The target is threonylcarbamoyl-AMP synthase from Metazoa, an enzyme that supplies a building block for a modification of transfer RNA. The sequence used may be one domain of it.

Target: MEHIYKLKGDNDEYVVEKAICSLNNDQVIAVPTDTIYGVAALAQSKTGVEKLYNIKNRQKEKAIAICVGSIEDVKRWCLVTISDNVLEDLLPGPVTLVFQRSSLLNSYLNPTSNSIGVRIPKCAFIQTLAQKCQQPIALTSANISSAMSSLDIKEFEELWPKLDLIVDGGTLGSSEQSRLGSTVVDLTKEGEFTIIREGCAYNEVVNILHKYGFKNSNK

The binder is a 69-residue helical minibinder. Starting design: SLMEKLGAKTPQELAIAANRLTIAIYDKYAKTDPRFAEFFEELQKKGLSHPAFYEEVLKWLKENLGINN

Co-folded model of the target and the binder:
């Protein structure tokens, strides 16, 4: 049941359509992002989300982020504490912004938390996918728990039987530091930020937040 | 009263104005009702807040579409 579709530039719209079809059938797919490979399902699909948890060995306390296709969708699915200017300087980008979740968000996603991490990855494929799905895409790393983050589809072959479709974007990143994934920033408190995870572009993210006068509450 | 009828001034501007008036009452009745999309999916399994899930979606649109403003 492994359908691998390599992105070639001239077939990308076709691959997006196949991915949309799979997601709309409540399936889980693998996708490239701006950092690492992820596994994805529609955030509003109970069945899809349950399959994601099964891939990650059912630890529901482990947070799964959502991917959206626009700043307006960030505001729809999250209680946003920062201005549009700050959002636009951070997104798209290799950053996960944590806010309180909207009441709209599926109760089966992150059921033990009132927060949600949101992304607009700097990756044309997944941006287009999220825009066309017209709902958030639940997104987590394409690896089993405790394994390293994946930069190539071959690095998660043992997951392939659990995936309805695999989008092959080639080898992501240029070094092992690419495996850091996104920087995760908690913005649930207005005017403050807390770095949850130092990932790619950490310094850029911190610099942007300082530029707008946010205070690092790790201190 | 619902932090001065949603003028807010925190707690976190009354959970960002009761989640944008519970997203404009779930984009005006969750795709044309079916009992307000099964009462907003069982009031999303009752973790509440955002001020008490915008007062139970204005008490289920005043008891099932008598609506009141």
């Amino acid at each position: 049941m492994e359908h691998i579709y390599k992105l070639k530039g001239d077939n990308d719209e076709y691959v997006v359509e196949k991915a949309i079809c799979s997601l709309n059938n409540d399936q889980v797919i693998a996708v490239p992002t701006d950092t690492i490979y992820g596994v994805a399902a529609l955030a509003q699909s109970k069945t899809g989300v349950e399959k994601l948890y099964n891939i990650k060995n059912r630890q529901k306390e482990k947070a799964i982020a959502i991917c959206v296709g626009s700043i307006e969708d960030v505001k729809r699915w999250c209680l946003v504490t920062i201005s549009d200017n700050v959002l636009e300087d951070l997104l798209p980008g290799p950053v996960t912004l944590v806010f309180q979740r909207s009441s709209l968000l599926n109760s089966y996603l992150n059921p033990t938390s009132n927060s949600i991490g949101v992304r607009i990855p700097k990756c044309a494929f997944i941006q287009t996918l999220a825009q066309k799905c017209q709902q958030p895409i639940a997104l987590t790393s394409a690896n089993i728990s405790s394994a390293m983050s994946s930069l190539d589809i071959k690095e998660f072959e043992e997951l392939w039987p659990k995936l309805d479709l695999i989008v092959d974007g080639g080898t992501l990143g240029s070094s092992e530091q690419s495996r850091l994934g996104s920087t995760v920033v908690d913005l649930t408190k207005e005017g403050e930020f807390t770095i949850i995870r130092e990932g790619c572009a950490y310094n850029e993210v911190v610099n942007i937040l300082h530029k707008y006068g946010f205070k690092n509450s790790n201190k | 009263s619902l932090m001065e009828k949603l003028g807010a001034k925190t707690p976190q501007e009354l959970a960002i104005a009761a989640n944008r008036l519970t997203i404009a009452i779930y984009d005006k009745y969750a795709k044309t009702d079916p009992r307000f999309a099964e009462f907003f999916e069982e009031l999303q399994k009752k973790g509440l807040s955002h001020p008490a899930f915008y007062e139970e979606v204005l008490k289920w649109l005043k008891e099932n579409l008598g609506i009141n403003n």

All structures and binding outcomes here came from a computer model of the complex; nothing was tested at the bench.

In the starting model, the binder's second helix carried most of the contacts, helped by helices 3 and 4. They faced a target surface made of R76, L79 and V80 and the loop from Q100 to S107. That surface is mixed: leucines offer greasy patches, serines offer hydroxyls, and the loop backbone offers hydrogen-bonding groups. On the binder, I23 sat against target R76 and L104, N19 bonded to S102 and S103, and Q44 bonded to the loop backbone. Each mutation below was made on the working design of the moment.

### Variant 1: I23L

I23L was predicted to make binding stronger. I23, in the middle of helix 2, had packed on target R76 and L104. The binder shifted in the new model, and L23 packed on Q100, R101 and S103 instead. D27 lost its salt bridge with R76 along the way. Leucine is as greasy as isoleucine but differently branched, which may have suited the shifted pose better. L23 was carried forward.

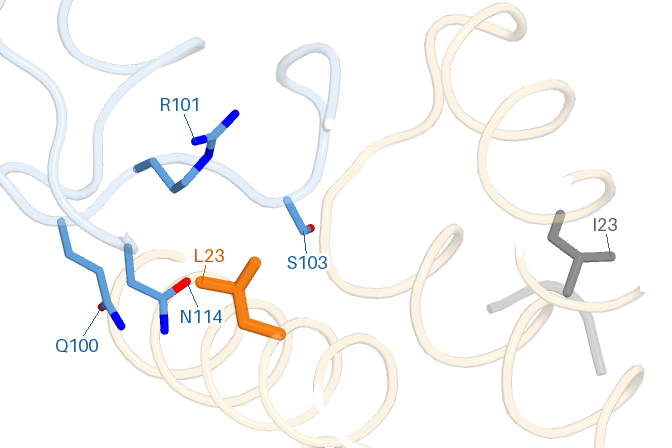
I23L in close-up, old side chain gray and new one orange, with target residues Q100, R101, S103 and N114 in blue. Each close-up shows one of several predicted models, with close polar atoms joined by dashes; the text counts only contacts that most of the models share.

### Variant 2: N19D

I'd call N19D a clear winner for binding the target, as predicted. N19, one helix turn before L23, had packed on L79, S102 and S103, with hydrogen bonds to S103 and to the backbone of R101 and S103. D19 bonded to the side chains of both S102 and S103 and kept the bond to the S103 backbone. A likely reason is that a negative charge strengthens hydrogen bonds to serine hydroxyls. D19 joined L23 in the working design.

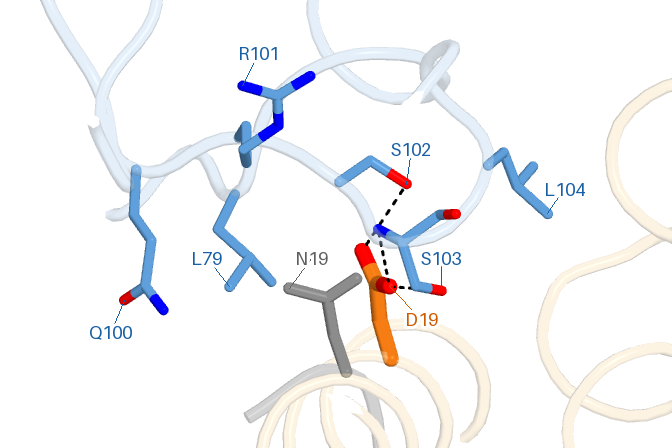
N19D beside target residues L79, Q100, R101, S102, S103 and L104.

### Variant 3: D19T

Flagging D19T: probably much looser than the working design. T19 still packed on L79 and S102, but every hydrogen bond D19 had made to S102 and S103 was gone. Threonine is polar but shorter and uncharged, so it probably could not replace the aspartate here. D19 stayed.

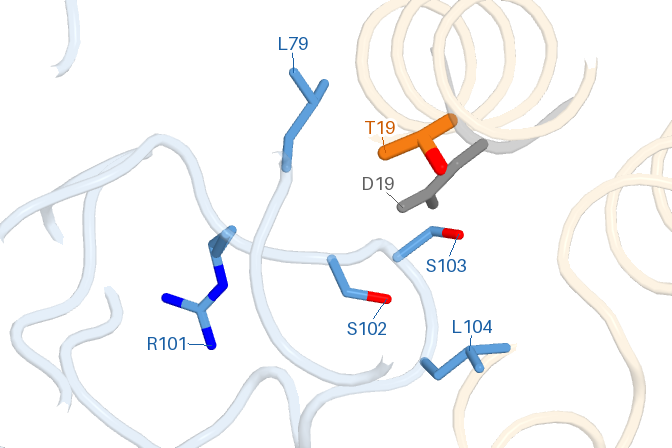
D19T beside target residues L79, R101, S102, S103 and L104.

### Variant 4: L23I

With L23I applied, binding to the target was presumably much reduced. This mutation put the original isoleucine back, now alongside D19. The binder moved again: I23 returned to R76 and L104, and D27 regained its salt bridge with R76. In exchange, D19 lost its hydrogen bond to the S103 side chain. The regained salt bridge apparently did not make up for what the leucine pose had offered. L23 stayed.

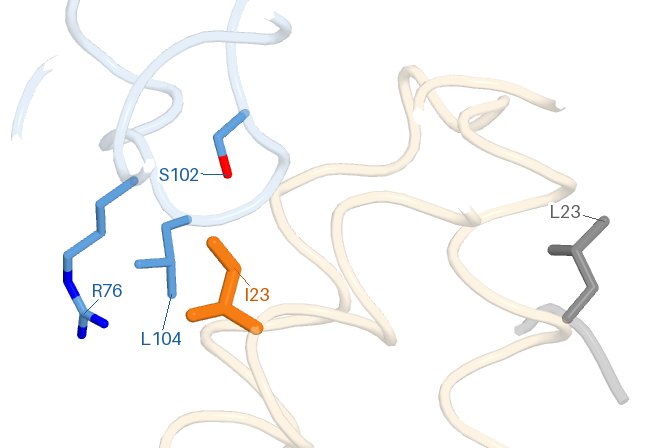
L23I beside target residues R76, S102 and L104.

### Variant 5: Y26L

Y26L was predicted to make binding no different. Y26, further along helix 2, had packed on target S107, while L26 had no lasting contact with the target. The tyrosine's contact was probably worth little, since its loss cost nothing visible. The working design kept Y26.

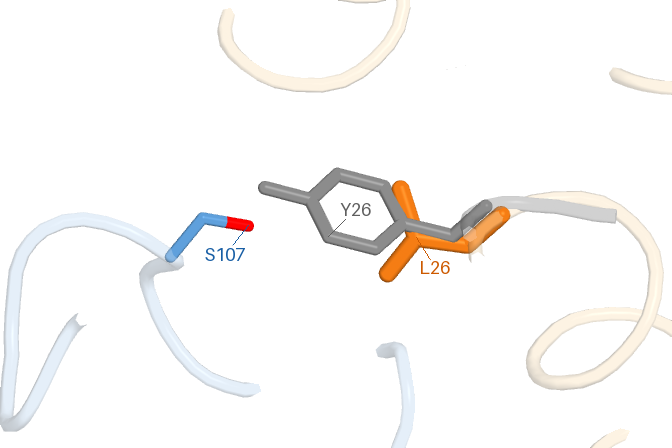
Y26L beside target residue S107.

### Variant 6: D27E

I'd call D27E neutral for binding the target, on the model's evidence. Both D27 and the longer E27 came only marginally near target N114. The two side chains carry the same charge, and neither had a firm partner in this pose, so little was at stake. D27 stayed.

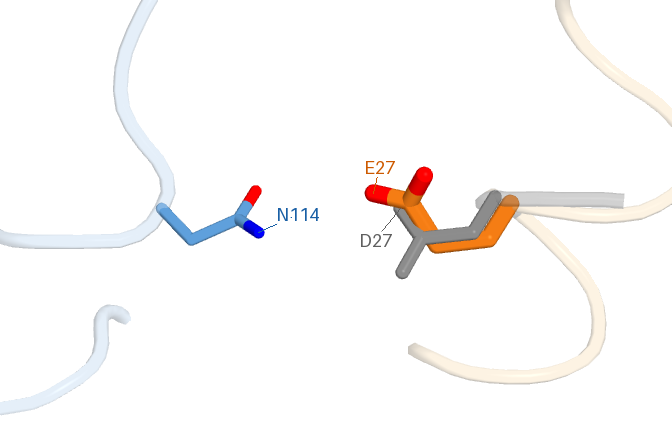
D27E beside target residue N114.

### Variant 7: F53R

Flagging F53R: probably far looser than the working design. F53, in helix 4, had packed on target L104. With R53 the model settled on no trustworthy placement, so its new contacts can't be read. The plausible reason is that a charged side chain is a poor stand-in for an aromatic ring against a leucine. F53 stayed.

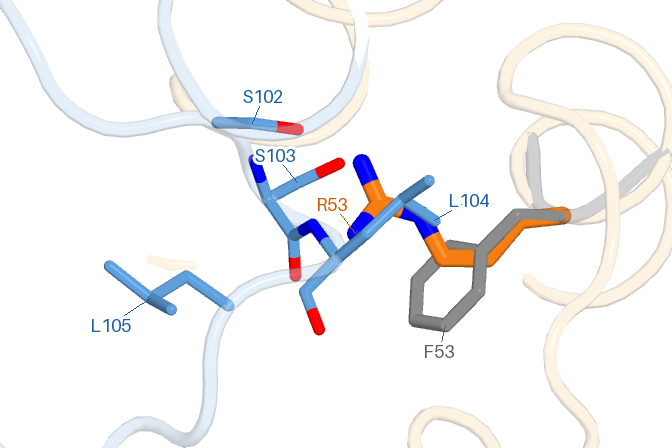
F53R beside target residues S102, S103, L104 and L105, laid onto the earlier pose.

### Variant 8: F40S

With F40S applied, binding to the target was presumably maintained. F40, in helix 3, had only grazed S103 and S107, and S40 made no lasting contact at all. Nearby, Y26 moved from S107 to S103 and gained a hydrogen bond to the S103 backbone. A large greasy side chain seems not to have been needed at this edge of the interface. F40 stayed.

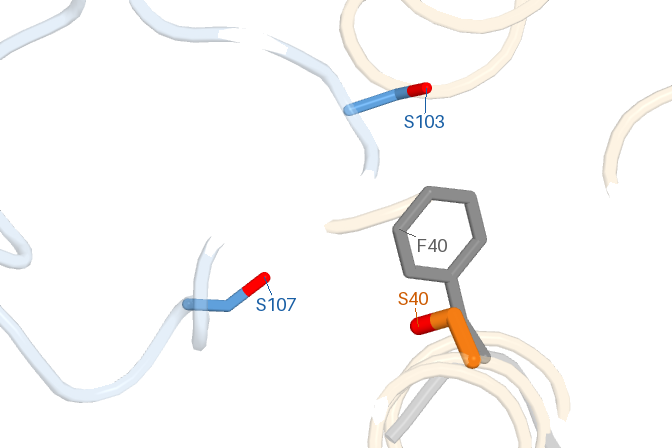
F40S beside target residues S103 and S107.

### Variant 9: Q44L

Q44L was predicted to make binding much weaker. The binder's Q44, in helix 3, had made hydrogen bonds to the backbone of S103, L105 and S107 and to the S107 side chain, and it also packed on N106. L44 made none of these. The binder shifted, and position 44 ended up against R76 instead. Leucine's side chain cannot hydrogen-bond, which probably left the polar loop unsatisfied. Q44 stayed.

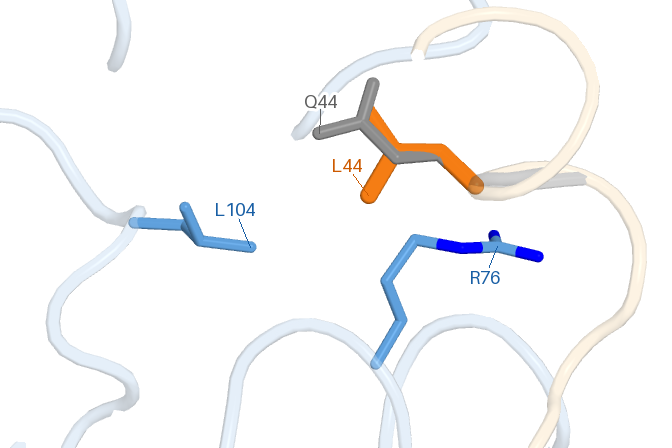
Q44L beside target residues R76 and L104.

### Variant 10: Q12W

I'd call Q12W a heavy loser for binding the target, going by the prediction. Q12, near the start of helix 2, had made only slight contact with K75. W12 packed on both K75 and V80, yet L23 lost its contact with Q100 and Y26 its contact with S107. The added bulk may have disturbed the fit elsewhere, though the contacts don't settle it. Q12 stayed.

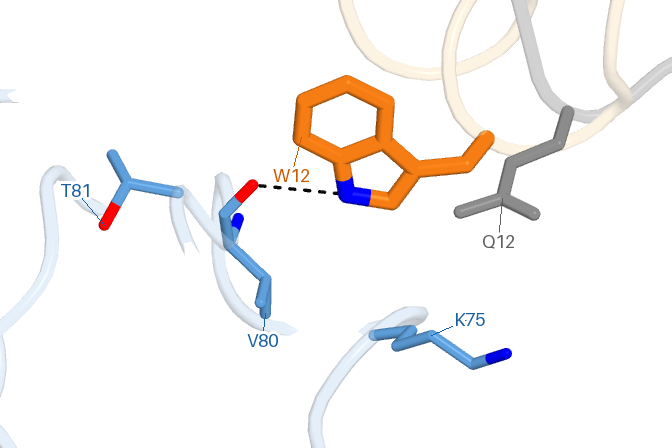
Q12W beside target residues K75, V80 and T81.

### Variant 11: H50V

Flagging H50V: probably looser than the working design. H50, in helix 4, had packed on R76 and L104 and hydrogen-bonded to the S102 side chain and the R76 backbone. V50 kept only the packing on L104. Valine is greasy and cannot make those polar contacts, which probably explains the drop. H50 stayed.

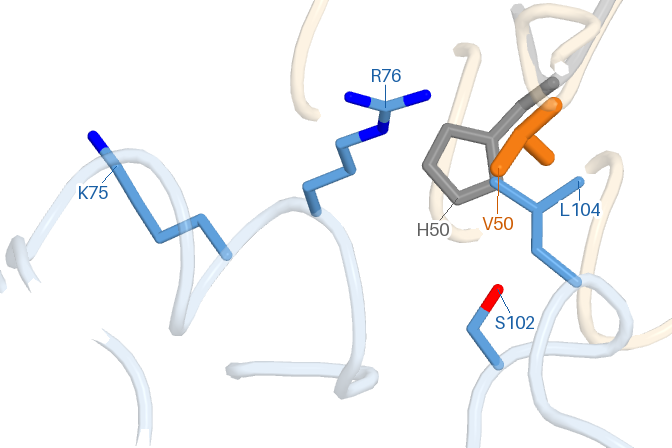
H50V beside target residues K75, R76, S102 and L104.

### Variant 12: Q12R

With Q12R applied, binding to the target was presumably enhanced. Where Q12 had only brushed K75, R12 packed on it and added a hydrogen bond to the backbone of V80. Arginine's long, polar side chain likely reached a partner that glutamine had not. R12 joined D19 and L23 in the working design.

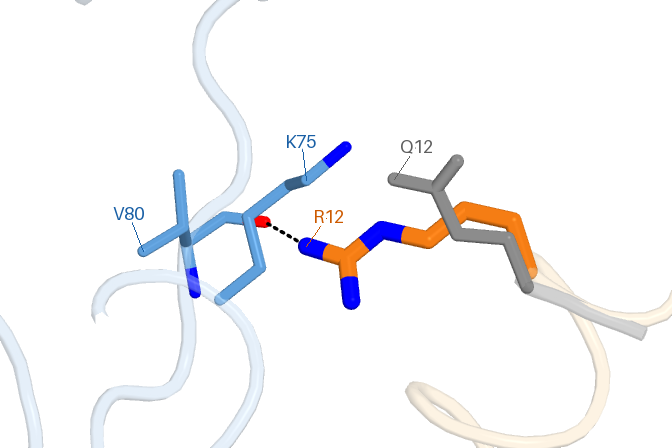
Q12R beside target residues K75 and V80.

### Variant 13: H50L

H50L was predicted to make binding much weaker. As with valine, L50 kept the packing on L104 but lost the contact with R76 and the hydrogen bonds to S102 and the R76 backbone. Leucine is larger than valine but just as unable to hydrogen-bond, so missing polarity seems a better explanation than missing size. H50 stayed.

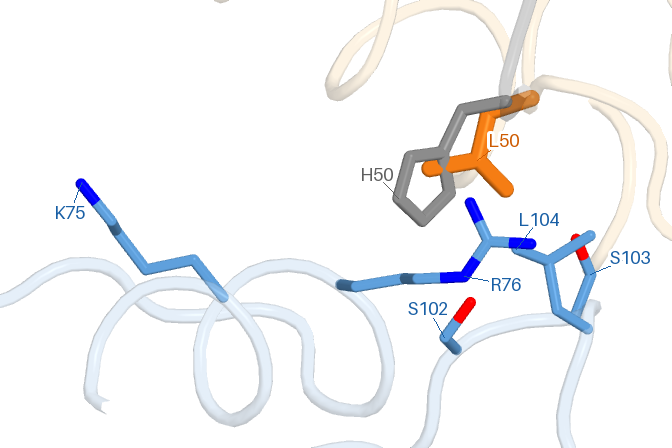
H50L beside target residues K75, R76, S102, S103 and L104.

### Variant 14: T10S

I'd call T10S neutral for binding the target, in the model's view. T10 lies in the loop before helix 2, and neither it nor S10 had a lasting contact with the target. A small change between two hydroxyl side chains away from the interface would be expected to matter little. T10 stayed.

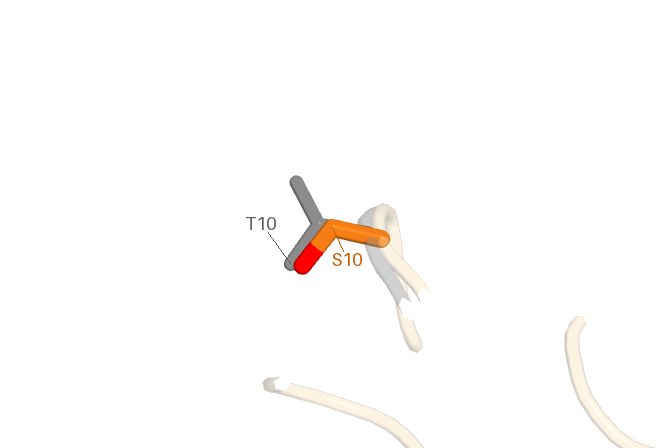
T10S, with no target residue close enough to be drawn.

### Variant 15: R12I

Flagging R12I: probably much looser than the working design. R12 had packed on K75 and hydrogen-bonded to the V80 backbone. With I12 the model gave no placement it could stand behind, so the new contacts are unknown. Isoleucine has no polar group to replace the arginine's hydrogen bond, which may be part of the reason. R12 stayed.

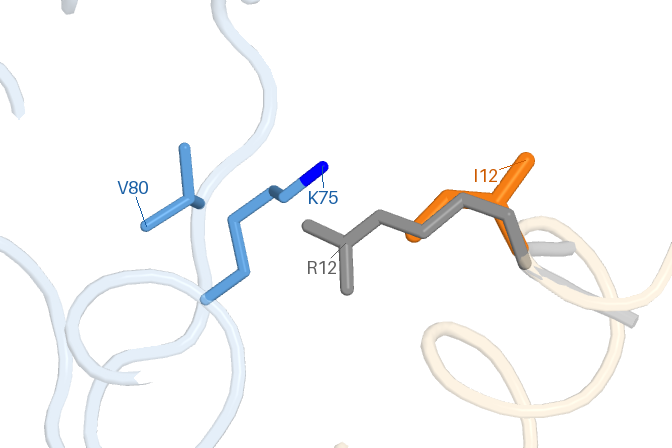
R12I beside target residues K75 and V80, laid onto the earlier pose.

### Variant 16: D19E

With D19E applied, binding to the target was presumably maintained. E19 kept the hydrogen bonds to S102, S103 and the S103 backbone. R12 turned from K75 to a salt bridge with D84 and a hydrogen bond to the I82 backbone, while R20 lost its packing on L79. The shared negative charge probably explains why either acid served. D19 stayed.

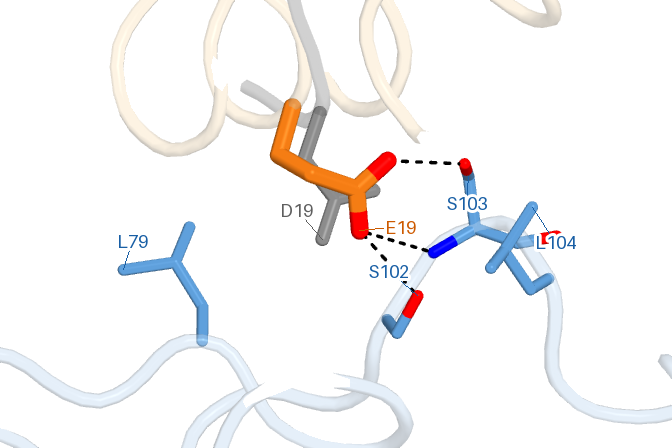
D19E beside target residues L79, S102, S103 and L104.

### The final design

The best design carried Q12R, N19D and I23L, and it was predicted to bind far better than the start.

Final design: SLMEKLGAKTPRELAIAADRLTLAIYDKYAKTDPRFAEFFEELQKKGLSHPAFYEEVLKWLKENLGINN

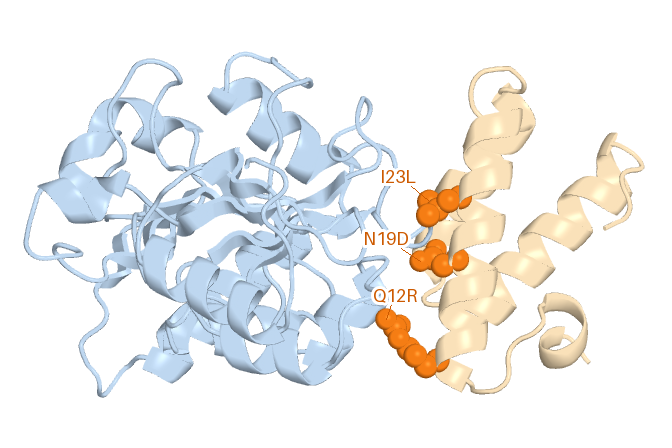
The whole final complex, target pale blue and binder pale orange, with the side chains at positions 12, 19 and 23 as orange spheres.

### What this target wants from a binder

The predictions favor a binder that meets the serine-rich loop with polar side chains and keeps greasy contacts in a few chosen places.

Position 19 wants an acid. Aspartate and glutamate both bonded to S102 and S103 and came out level, while asparagine and threonine fell well behind. Position 44 favors glutamine, which bonds to the loop backbone; leucine, the only alternative tried, did badly. Position 50 favors histidine, which combines packing with hydrogen bonds; valine and leucine offered only the packing.

Position 23 favors leucine over isoleucine, a preference seen both with N19 and with D19. Position 53 seems to want its aromatic ring against L104, though arginine was the only replacement tried. Position 12 favors arginine over glutamine, tryptophan and isoleucine, so extra greasy surface there is best avoided.

Positions 10, 26, 27 and 40 tolerated the single change each received, which makes them reasonable places to adjust other properties. The broader caution is that more contact did not always mean better predicted binding: W12 touched more of the target than Q12 and still fared far worse.